The starting design is a 116-residue nanobody that sits against a helix and neighbouring loops of its target, a uracil-DNA glycosylase-like domain-containing protein from Chloroflexota. All structures and effects described here come from computational prediction, not measurement.

Target sequence: MSDYFPQSALTKRGFSPIIDEASRVLILGTMPSEESLRRQEYYGHPRNQFWHILSAIYQVPFAEAYPDRVALLHQKQLAVWDVLEYCERRGSLDQAIRKAVPNDFRGLFATYQNLRVIVLNGQKAFHLFEHRVLTQQALTQLPRWLMPSTSPAATMPLAEKIKRWSRIIEV

Starting binder sequence: EVQLVESGGGLVQAGGSLRLSCAASGSTFSIFMMGWYRQAPGKQRVVVASILGDGDTNYSNSVKGRFTISRDNAKNTVYLQMNSLKPEDTAVYYCWLLLESNGLYWGQGTQVTVSS

Folding the sequences together gives this model.
């Protein structure tokens, strides 16, 4: 008999991390968008700028196929995860996160000891990480860098986002 | 434009209580997260407590069980009830608000001084 976990249209569960033992930079968003969940791809929304920004800062051709995007992460020693493992979103608007459950970062940091910095993709990810993860004292001493959100809702010009995200090259 | 006005700080004896208020003025907005940071003299600003738009709360370990964060959505106001105050709680307390639209706003800070 398969395990049954009640699911609703409002219940959201995040992805496993993309990471290996060589990863130096851990990039965290809040939670996958609806389109990312549908596609089962990190930053899968067509208008999300994440993959374009990475291609620009590393000066590589923009990859359209997801396996090539994942390969780029490993090649550049980047890891990707999200702050939240689980949440609920109410109504037809994807605005309010409810019943947020953070991912368990203890196991991640114990396993992946080449990490040098935690990059927070946007204000929501940054403050959730600070208030829901780091309040568990001594979890990690890694520096945390706030980066402008790659979400299509963020209005900062793309050139400015590329400039700020380029800091990760020096890690 | 959103403005945050903090009140309720002051001088109190150890073991005493204070209640901070932070009122958000402006148009109707959707709140992602609200809360309090504090900064002691010569120290970095640290988390105190937060509340998500749905009312879910969290506290730093140093204040858990002594402080209670709450909000009145009708007044767009967040409160911090601080009980069993210790000299180590002496700091400037900053209210902050993060909107669903990613707008981030800070209060001016209110001084809390706990004498032994």
């Amino acid at each position: 008999m398969s395990d049954y976990f009640p699911q609703s249209a409002l219940t959201k569960r995040g992805f496993s991390p993309i990471i290996d033992e060589a990863s130096r930079v851990l990039i965290l968003g809040t939670m996958p968008s609806e389109e990312s969940l549908r596609r089962q791809e990190y930053y899968g929304h067509p208008r999300n700028q994440f993959w374009h920004i990475l291609s620009a800062i590393y000066q590589v051709p923009f990859a359209e196929a997801y396996p090539d995007r994942v390969a780029l992460l490993h090649q550049k020693q980047l890891a990707v995860w999200d702050v939240l493992e689980y949440c609920e979103r109410r109504g037809s608007l994807d605005q309010a996160i409810r019943k947020a459950v953070p991912n368990d970062f203890r196991g991640l940091f114990a396993t992946y000891q080449n990490l040098r910095v935690i990059v927070l993709n946007g204000q929501k990810a940054f403050h959730l990480f600070e208030h829901r993860v780091l309040t568990q004292q001594a979890l990690t001493q890694l520096p945390r860098w706030l980066m402008p959100s790659t979400s299509p809702a963020a209005t900062m010009p793309l050139a400015e986002k590329i400039k700020r995200w380029s800091r990760i090259i020096e890690v | 434009e959103v403005q945050l006005v903090e009140s309720g700080g002051g001088l109190v004896q150890a073991g005493g209580s204070l209640r901070l208020s932070c009122a958000a003025s402006g148009s109707t907005f959707s709140i992602f997260m609200m809360g309090w940071y504090r900064q002691a003299p010569g120290k970095q600003r640290v988390v105190v407590a937060s509340i998500l738009g749905d009312g879910d709360t969290n506290y730093s370990n140093s204040v858990k069980g002594r402080f209670t964060i709450s909000r009145d959505n009708a007044k767009n106001t967040v409160y911090l009830q601080m009980n069993s105050l210790k000299p180590e709680d002496t700091a400037v307390y900053y209210c902050w608000l993060l909107l669903e639209s990613n707008g981030l706003y800070w209060g001016q800070g209110t001084q809390v001084t706990v004498s032994s």

The binder's Met33, Tyr37, Val47, Ser50, Asn58 and Trp96 gather around the helical face that displays target His127, His131 and Thr135. Phe32 in CDR1 lies against target Ile97, Lys124 and Leu128. Salt bridges join Asp56 in CDR2 to target Arg132, and Glu100 in CDR3 to target Lys124. This design is the current lead at the outset, and each variant is made from, and compared with, the lead of the moment.

The first variant changes Phe32 to Asp, Leu52 to Arg, Asn58 to Tyr and Leu104 to Gly. Phe32 covers its largely nonpolar patch, Leu52 rests on target Arg132, Asn58 hydrogen-bonds to target His131 and Thr135, and Leu104 grazes target Gln123 and His127. The variant greatly underperforms in silico and has no reliable pose. A carboxylate near target Leu128 and an arginine facing target Arg132 are both plausible liabilities.

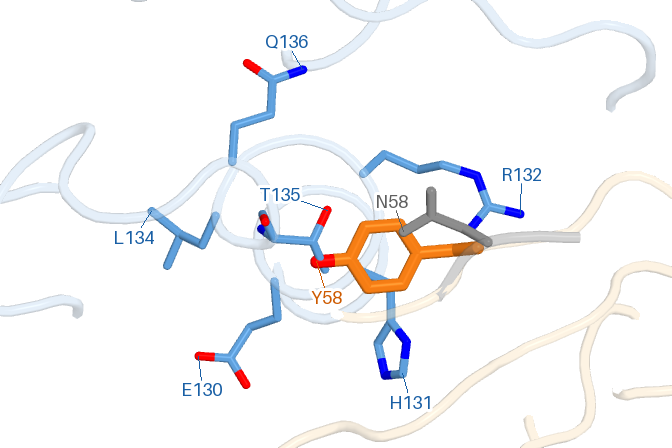
Asn58 to Tyr, overlaid on the earlier pose near target His131, Arg132 and Thr135, with the old side chain gray, the new one orange and target residues blue. Dashes in these pictures mark polar contacts in a single prediction; the text goes by what most predictions agree on, which may be fewer bonds.

Next come Ser30 to Ile and Leu98 to Ile. Ser30 in CDR1 has no lasting contact, while Leu98 in CDR3 lies against target Gln123, Lys124 and His127. The pair is predicted to bind more tightly, giving a new lead. Ile98 keeps the same partners, Ile30 brushes target Asp94 and Ala96, and the binder's Glu100 and Leu104 settle against target Ala96 and Gln123, respectively. A snugger fit may explain the gain, though either edit could be responsible.

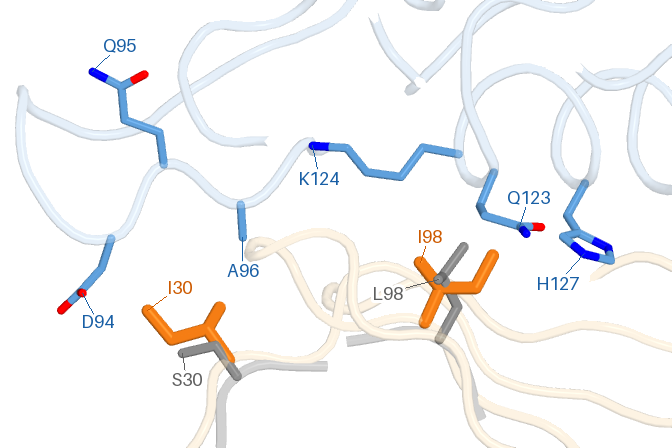
Leu98 to Ile and Ser30 to Ile, with target Asp94, Ala96, Gln123, Lys124 and His127.

Ile30 to Asn and Met33 to Glu alter that light contact at position 30 and a methionine resting on target His127 and Leu128. Predicted binding is much weaker, and the binder cannot be placed with confidence. The likelier cause is glutamate, whose charge is costly to bury beside a leucine.

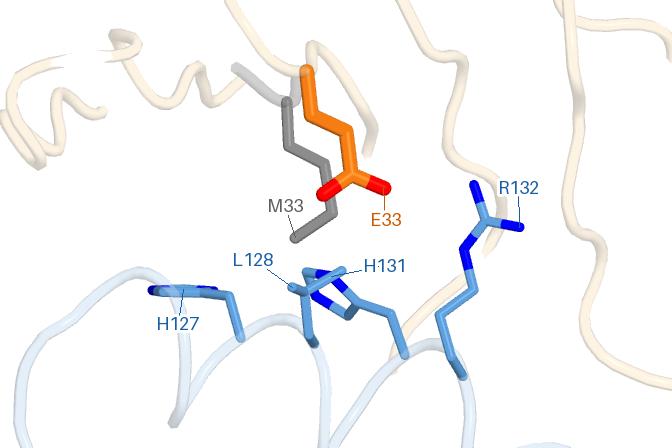
Met33 to Glu beside target His127, Leu128 and His131.

Another variant pairs Ile30 to His, near target Asp94, with Asp56 to Gln, at the salt bridge to target Arg132. It underperforms in silico. His30 hydrogen-bonds to target Asp94, but Gln56 lies on target Lys99, and both it and Leu52 lose touch with target Arg132. The new hydrogen bonds, including some from binder Asn102, apparently do not repay the lost charge pair.

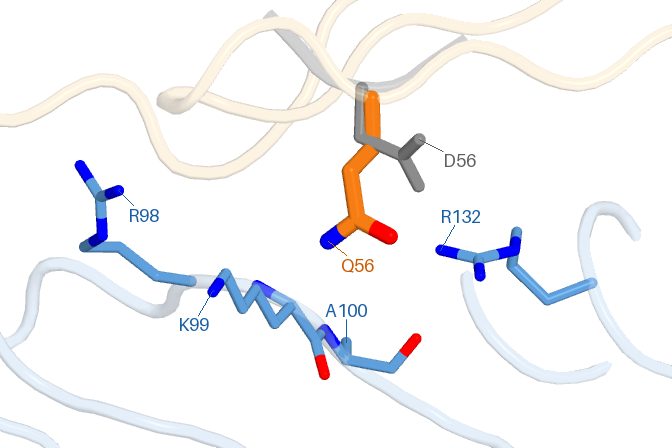
Asp56 to Gln with target Lys99 and Arg132.

Phe32 to Trp enlarges the ring on target Ile97, Lys124 and Leu128, while Ser50 to Arg replaces a small residue hydrogen-bonded to target His131 and Arg132. Together they are predicted to be strongly deleterious. No dependable pose emerges, but arginine could crowd the helix and repel target Arg132.

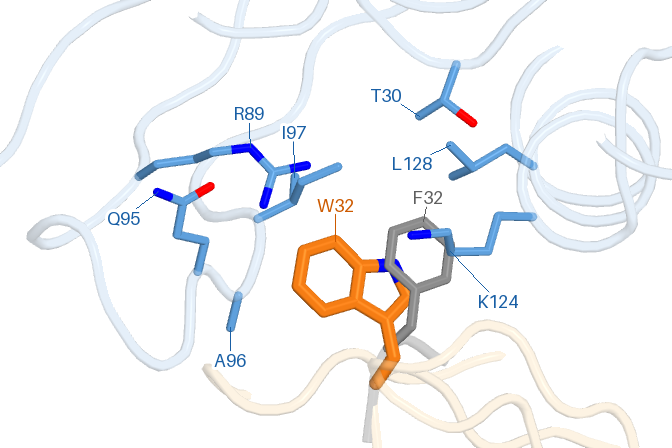
Phe32 to Trp, overlaid on the earlier pose among target Ile97, Lys124 and Leu128.

Asp54 to Val comes with Ile98 to Arg. Asp54 touches target Arg98 and hydrogen-bonds to the backbone of target Lys99, and Ile98 covers target Gln123, Lys124 and His127. This variant is predicted to bind far more weakly, with its placement uncertain. Removing an acid and adding a base probably suits this positively charged surface poorly.

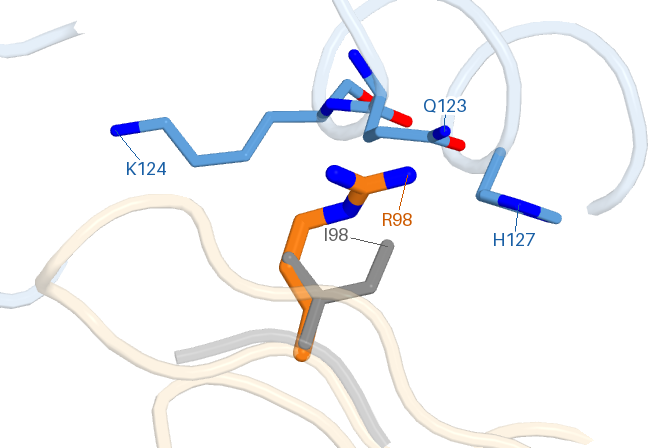
Ile98 to Arg, overlaid on the earlier pose by target Gln123, Lys124 and His127.

A broader variant combines Ile30 to Tyr, Phe32 to Leu, Asn58 to Glu and Asn102 to Asp. Ile30 sits at the rim, Phe32 fills its usual patch, Asn58 hydrogen-bonds to target His131, Thr135 and Gln136, and Asn102 skims target Lys124 and Ala153. In silico, it underperforms by a wide margin. Tyr30 gains packing on target Arg89 and Ala96, but Leu32 reaches only target Leu128, Glu58 loses target His131 and Arg132, and Asp102 remains peripheral. The losses at positions 32 and 58 probably dominate.

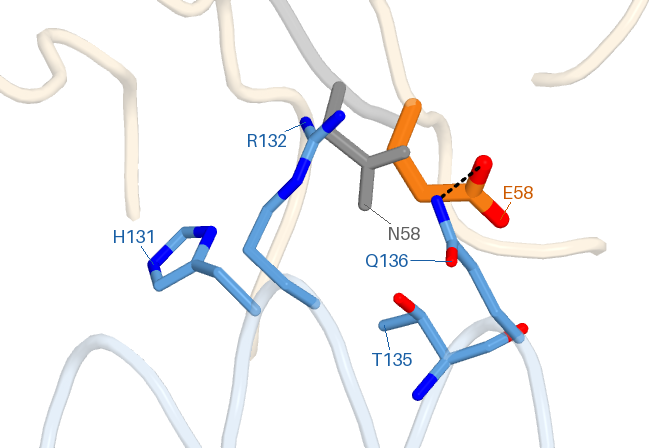
Asn58 to Glu with target His131, Arg132, Thr135 and Gln136.

Phe32 to Asn and Ser50 to Glu replace the ring against target Ile97 and the hydroxyl bonded to target His131 and Arg132. The predicted effect is severely deleterious, leaving no trustworthy pose. Asparagine offers little nonpolar surface, and glutamate may be too large for position 50 despite the positive charge nearby.

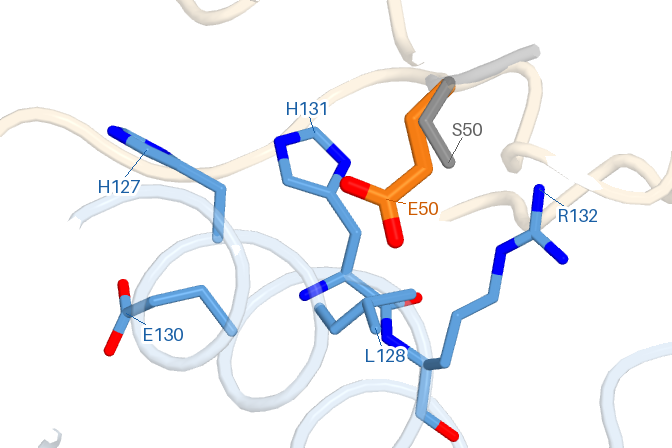
Ser50 to Glu, overlaid on the earlier pose beside target His131 and Arg132.

The next edits are Ser50 to Gly, Ile98 to Leu, Ser101 to Asn and Asn102 to Asp. Ser50 bonds to target His131 and Arg132, Ile98 rests on the helix, Ser101 has no steady partner, and Asn102 only just reaches target Lys124 and Ala153. This variant outperforms the current lead in silico and replaces it. Asp102 now nestles against target Gly122 and Gln123 and hydrogen-bonds to the backbone of target Gln123 and Lys124. Exposed backbone amides at the start of a helix generally welcome a carboxylate. Gly50 gives up the serine's bonds, Leu52 gains target Ile97 and Leu128, Leu98 keeps its predecessor's partners, and Asn101 stays marginal. Since Asp102 barely engaged in an earlier variant, any benefit from it probably depends on its surroundings.

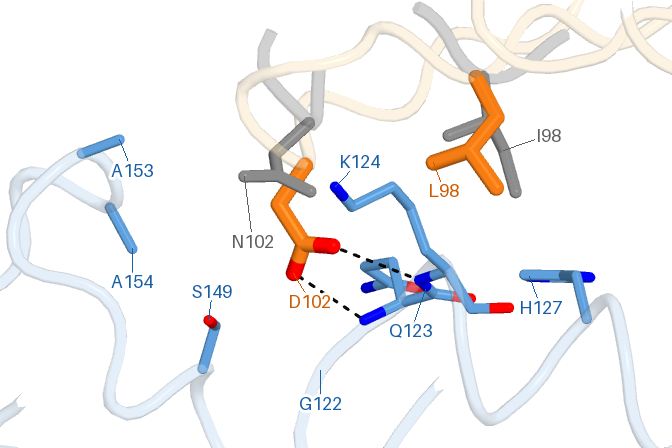
Asn102 to Asp and Ile98 to Leu, with target Gly122, Gln123, Lys124 and His127.

Met33 to Gln, Gly53 to Arg, Asn58 to His and Leu104 to Met follow. Met33 touches target His131, Gly53 lies close to target Ala96 and Ile97, Asn58 bonds to target His131 and Arg132, and Leu104 covers target Gln123 and His127. Binding is predicted to be far weaker. Without a credible pose the cause is unresolved, although crowding at position 53 and disrupted bonding at position 58 are candidates.

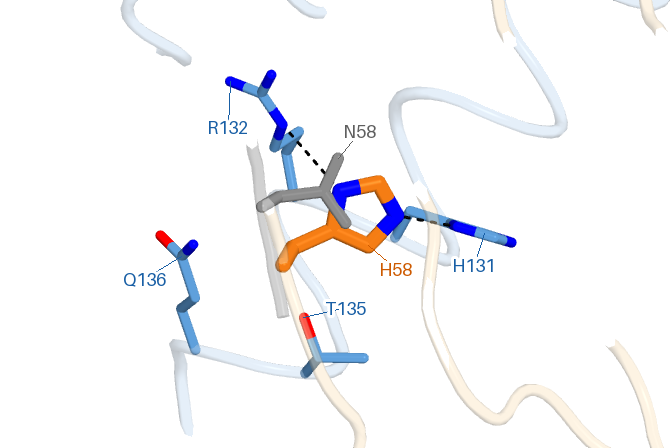
Asn58 to His near target His131 and Arg132.

Phe32 to Ala trims the side chain on target Ile97 and Lys124, and Asn58 to Arg lengthens the one bonded to target His131 and Arg132. The combination underperforms heavily in silico and yields no convincing arrangement. It probably leaves a gap at one site and brings like charges together at the other.

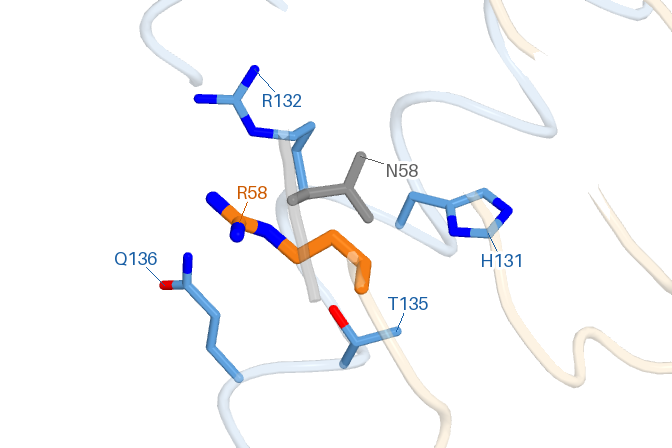
Asn58 to Arg near target His131, Arg132 and Thr135.

The same residues, with the same partners, are then edited as Phe32 to Trp and Asn58 to Gln. This variant is predicted to bind more weakly. Trp32 touches target Thr30, Lys124 and Leu128 but leaves target Ile97, while Gln58 merely leans on target Arg132. The extra methylene may carry the amide out of hydrogen-bonding position, although the tryptophan could share the blame.

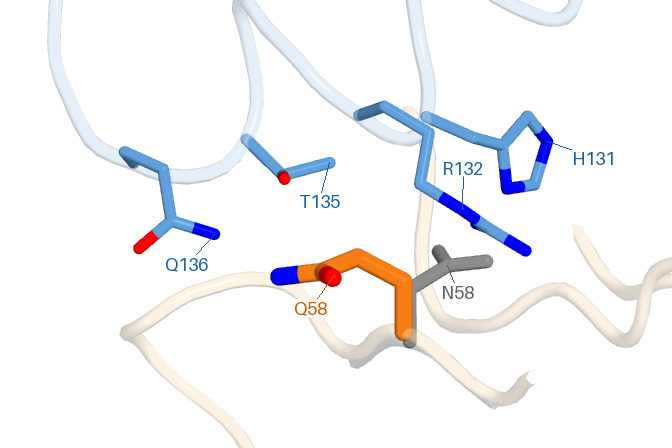
Asn58 to Gln beside target His131 and Arg132.

Phe32 to Asn, Asp56 to Tyr, Leu98 to Gly and Asp102 to Ile span the interface. Phe32 and Leu98 both contact target Lys124, Asp56 pairs with target Arg132, and Asp102 bonds to the start of the helix. The set is predicted to be highly deleterious, and its pose is undetermined. Losing nonpolar bulk and polar anchors together is a likely explanation.

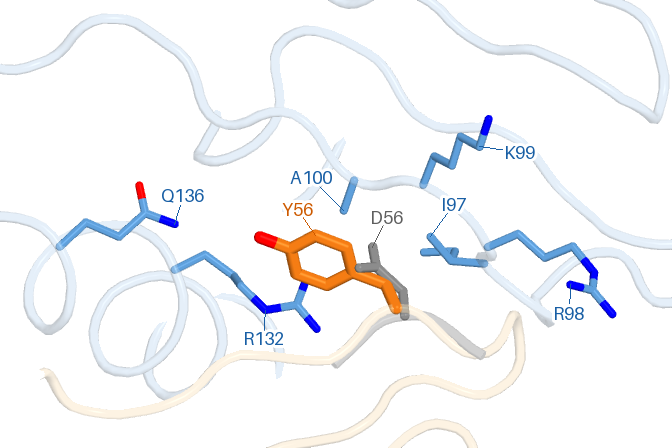
Asp56 to Tyr, overlaid on the earlier pose near target Arg98, Lys99 and Arg132.

Ile30 to Asn is then combined with Trp96 to Ser. Ile30 by now has no persistent contact, whereas Trp96 lies against target His127 and His131. The edits are predicted to be beneficial, and both pass into the current lead. Neither new residue holds a target contact; Met33 regains target His127, and Tyr37 loses its hydrogen bond to target Glu130. Removing the bulky ring may let neighbours settle, but the contacts do not clearly explain the gain. The tolerance of Asn30 here also suggests that Glu33 caused the earlier setback.

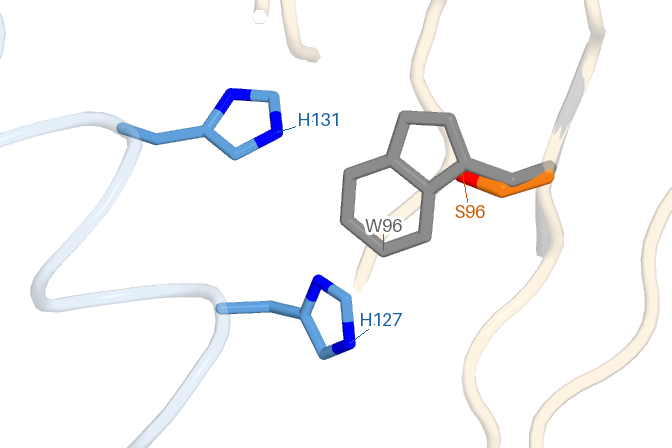
Trp96 to Ser with target His127 and His131.

Met33 to Leu changes a residue on target His127 and His131, and Gly50 to Ser restores a hydroxyl where glycine scarcely meets target His131. The variant underperforms sharply in silico. Leu33 retains only target His131, and although Ser50 hydrogen-bonds to target Arg132, Asn58 shifts from the target's His131 side chain toward its Thr135 and Gln136. Flexible methionine and tiny glycine may fit this face of the helix more closely.

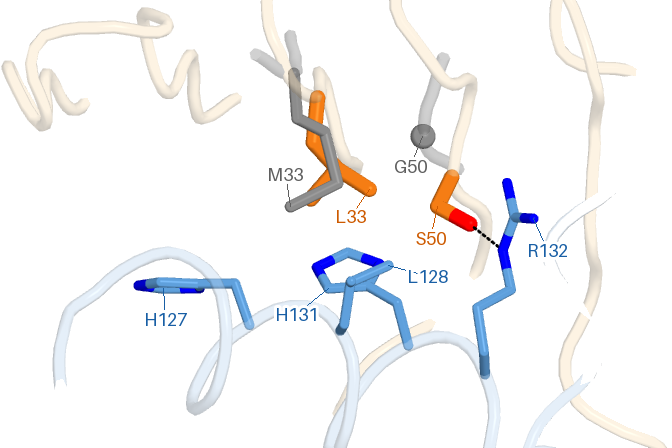
Met33 to Leu and Gly50 to Ser, with target His127, His131 and Arg132.

Another variant carries Met33 to Phe, Asp54 to Leu, Leu99 to Phe and Asn101 to Ala. Met33 spans the target histidines, Asp54 now forms a salt bridge with target Arg90, Leu99 grazes target Lys124, and Asn101 skims target Ala153 and Ala154. Much weaker binding is predicted. Phe33 misses target His127, Leu54 touches target Arg90 without pairing its charge, and Phe99 and Ala101 find no steady partners. Asn58 also loses hydrogen bonds to target His131 and Arg132, so the damage may be distributed.

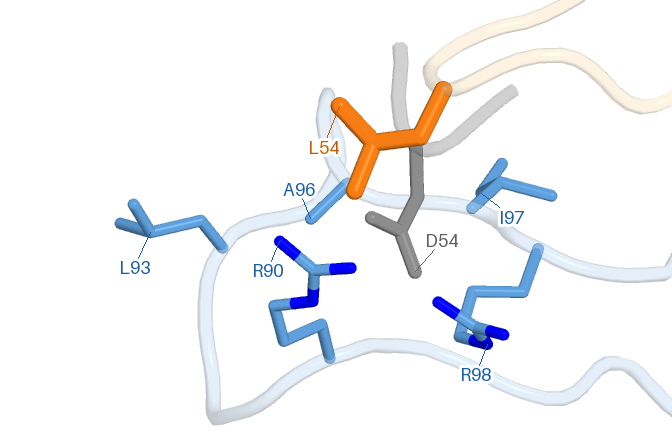
Asp54 to Leu near target Arg90 and Ile97.

Asp102 to Ser and Leu104 to Gln alter the CDR3 residues that bond to the backbone of target Gln123 and Lys124 and lie against target Gln123 and His127, respectively. They are predicted to be strongly deleterious. Ser102 disengages, while Gln104 hydrogen-bonds to target His127 but leaves target Gln123. This suggests that the grip on the start of the helix is worth more than the new bond.

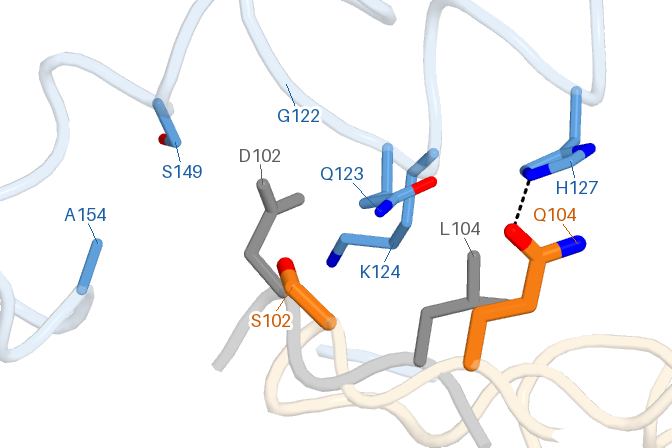
Asp102 to Ser and Leu104 to Gln, with target Gly122, Gln123, Lys124 and His127.

Asp54 to Asn neutralizes the partner of target Arg90, and Asn101 to Phe enlarges a residue lightly touching target Ala153 and Ala154. The variant is predicted to bind much more weakly. Asn54 trades the salt bridge for a hydrogen bond to the backbone of target Ile97, Phe101 rests on target Ala153, and Asp56 and Asn58 lose hydrogen bonds to target Arg132. Because asparagine nearly preserves aspartate's shape, charge at position 54 probably matters, though the phenylalanine may contribute.

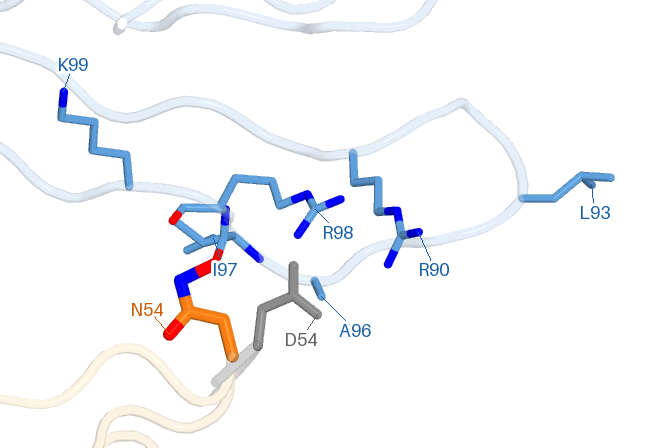
Asp54 to Asn near target Arg90, Ile97 and Arg98.

The best design overall is the lead produced by Ile30 to Asn with Trp96 to Ser. Its net changes from the start are Ser30 to Asn, Ser50 to Gly, Trp96 to Ser, Ser101 to Asn and Asn102 to Asp. It far outperforms the starting design in silico, and its interface is predicted with confidence.

Final binder sequence: EVQLVESGGGLVQAGGSLRLSCAASGSTFNIFMMGWYRQAPGKQRVVVAGILGDGDTNYSNSVKGRFTISRDNAKNTVYLQMNSLKPEDTAVYYCSLLLENDGLYWGQGTQVTVSS

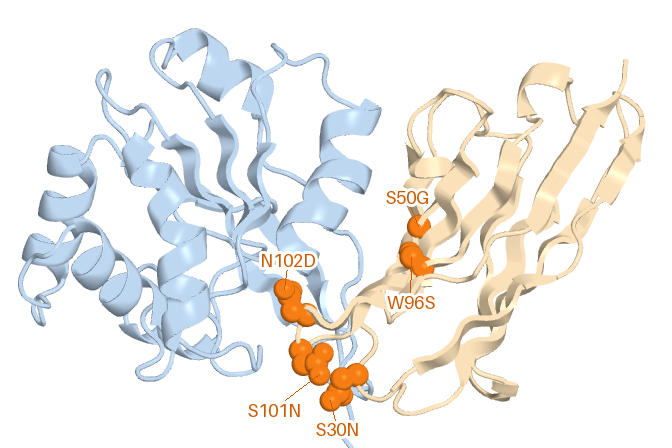
The whole final complex, with the target pale blue, the binder pale orange and side chains that differ from the start as orange spheres.

Since no edit is tested alone, the preferences of individual positions remain inferences. The predictions favor a binder with well-placed acids: Asp54 against target Arg90, Asp56 against target Arg132, Glu100 against target Lys124, and Asp102 at the backbone of target Gln123 and Lys124. Between these anchors they favor nonpolar packing, with Phe32 and Leu52 around target Ile97, Met33 across target His127 and His131, and Leu98 and Leu104 on target Gln123 and His127. Asn58 supplies a short amide for target His131 and Arg132, while the unedited framework residues Tyr37, Val47 and Trp106 complete the contact with the helix.

The predictions also favor small side chains at binder positions 50 and 96, even at the cost of direct contacts, whereas position 30 accepts either isoleucine or asparagine. They disfavor variants that add arginine facing this basic surface, put polar or charged groups at positions 32 and 33, enlarge Asn58, or remove the anchoring acids. Even conservative replacements of Phe32 and Met33 appear only in variants predicted to bind more weakly, so shape seems to matter alongside charge and hydrophobicity.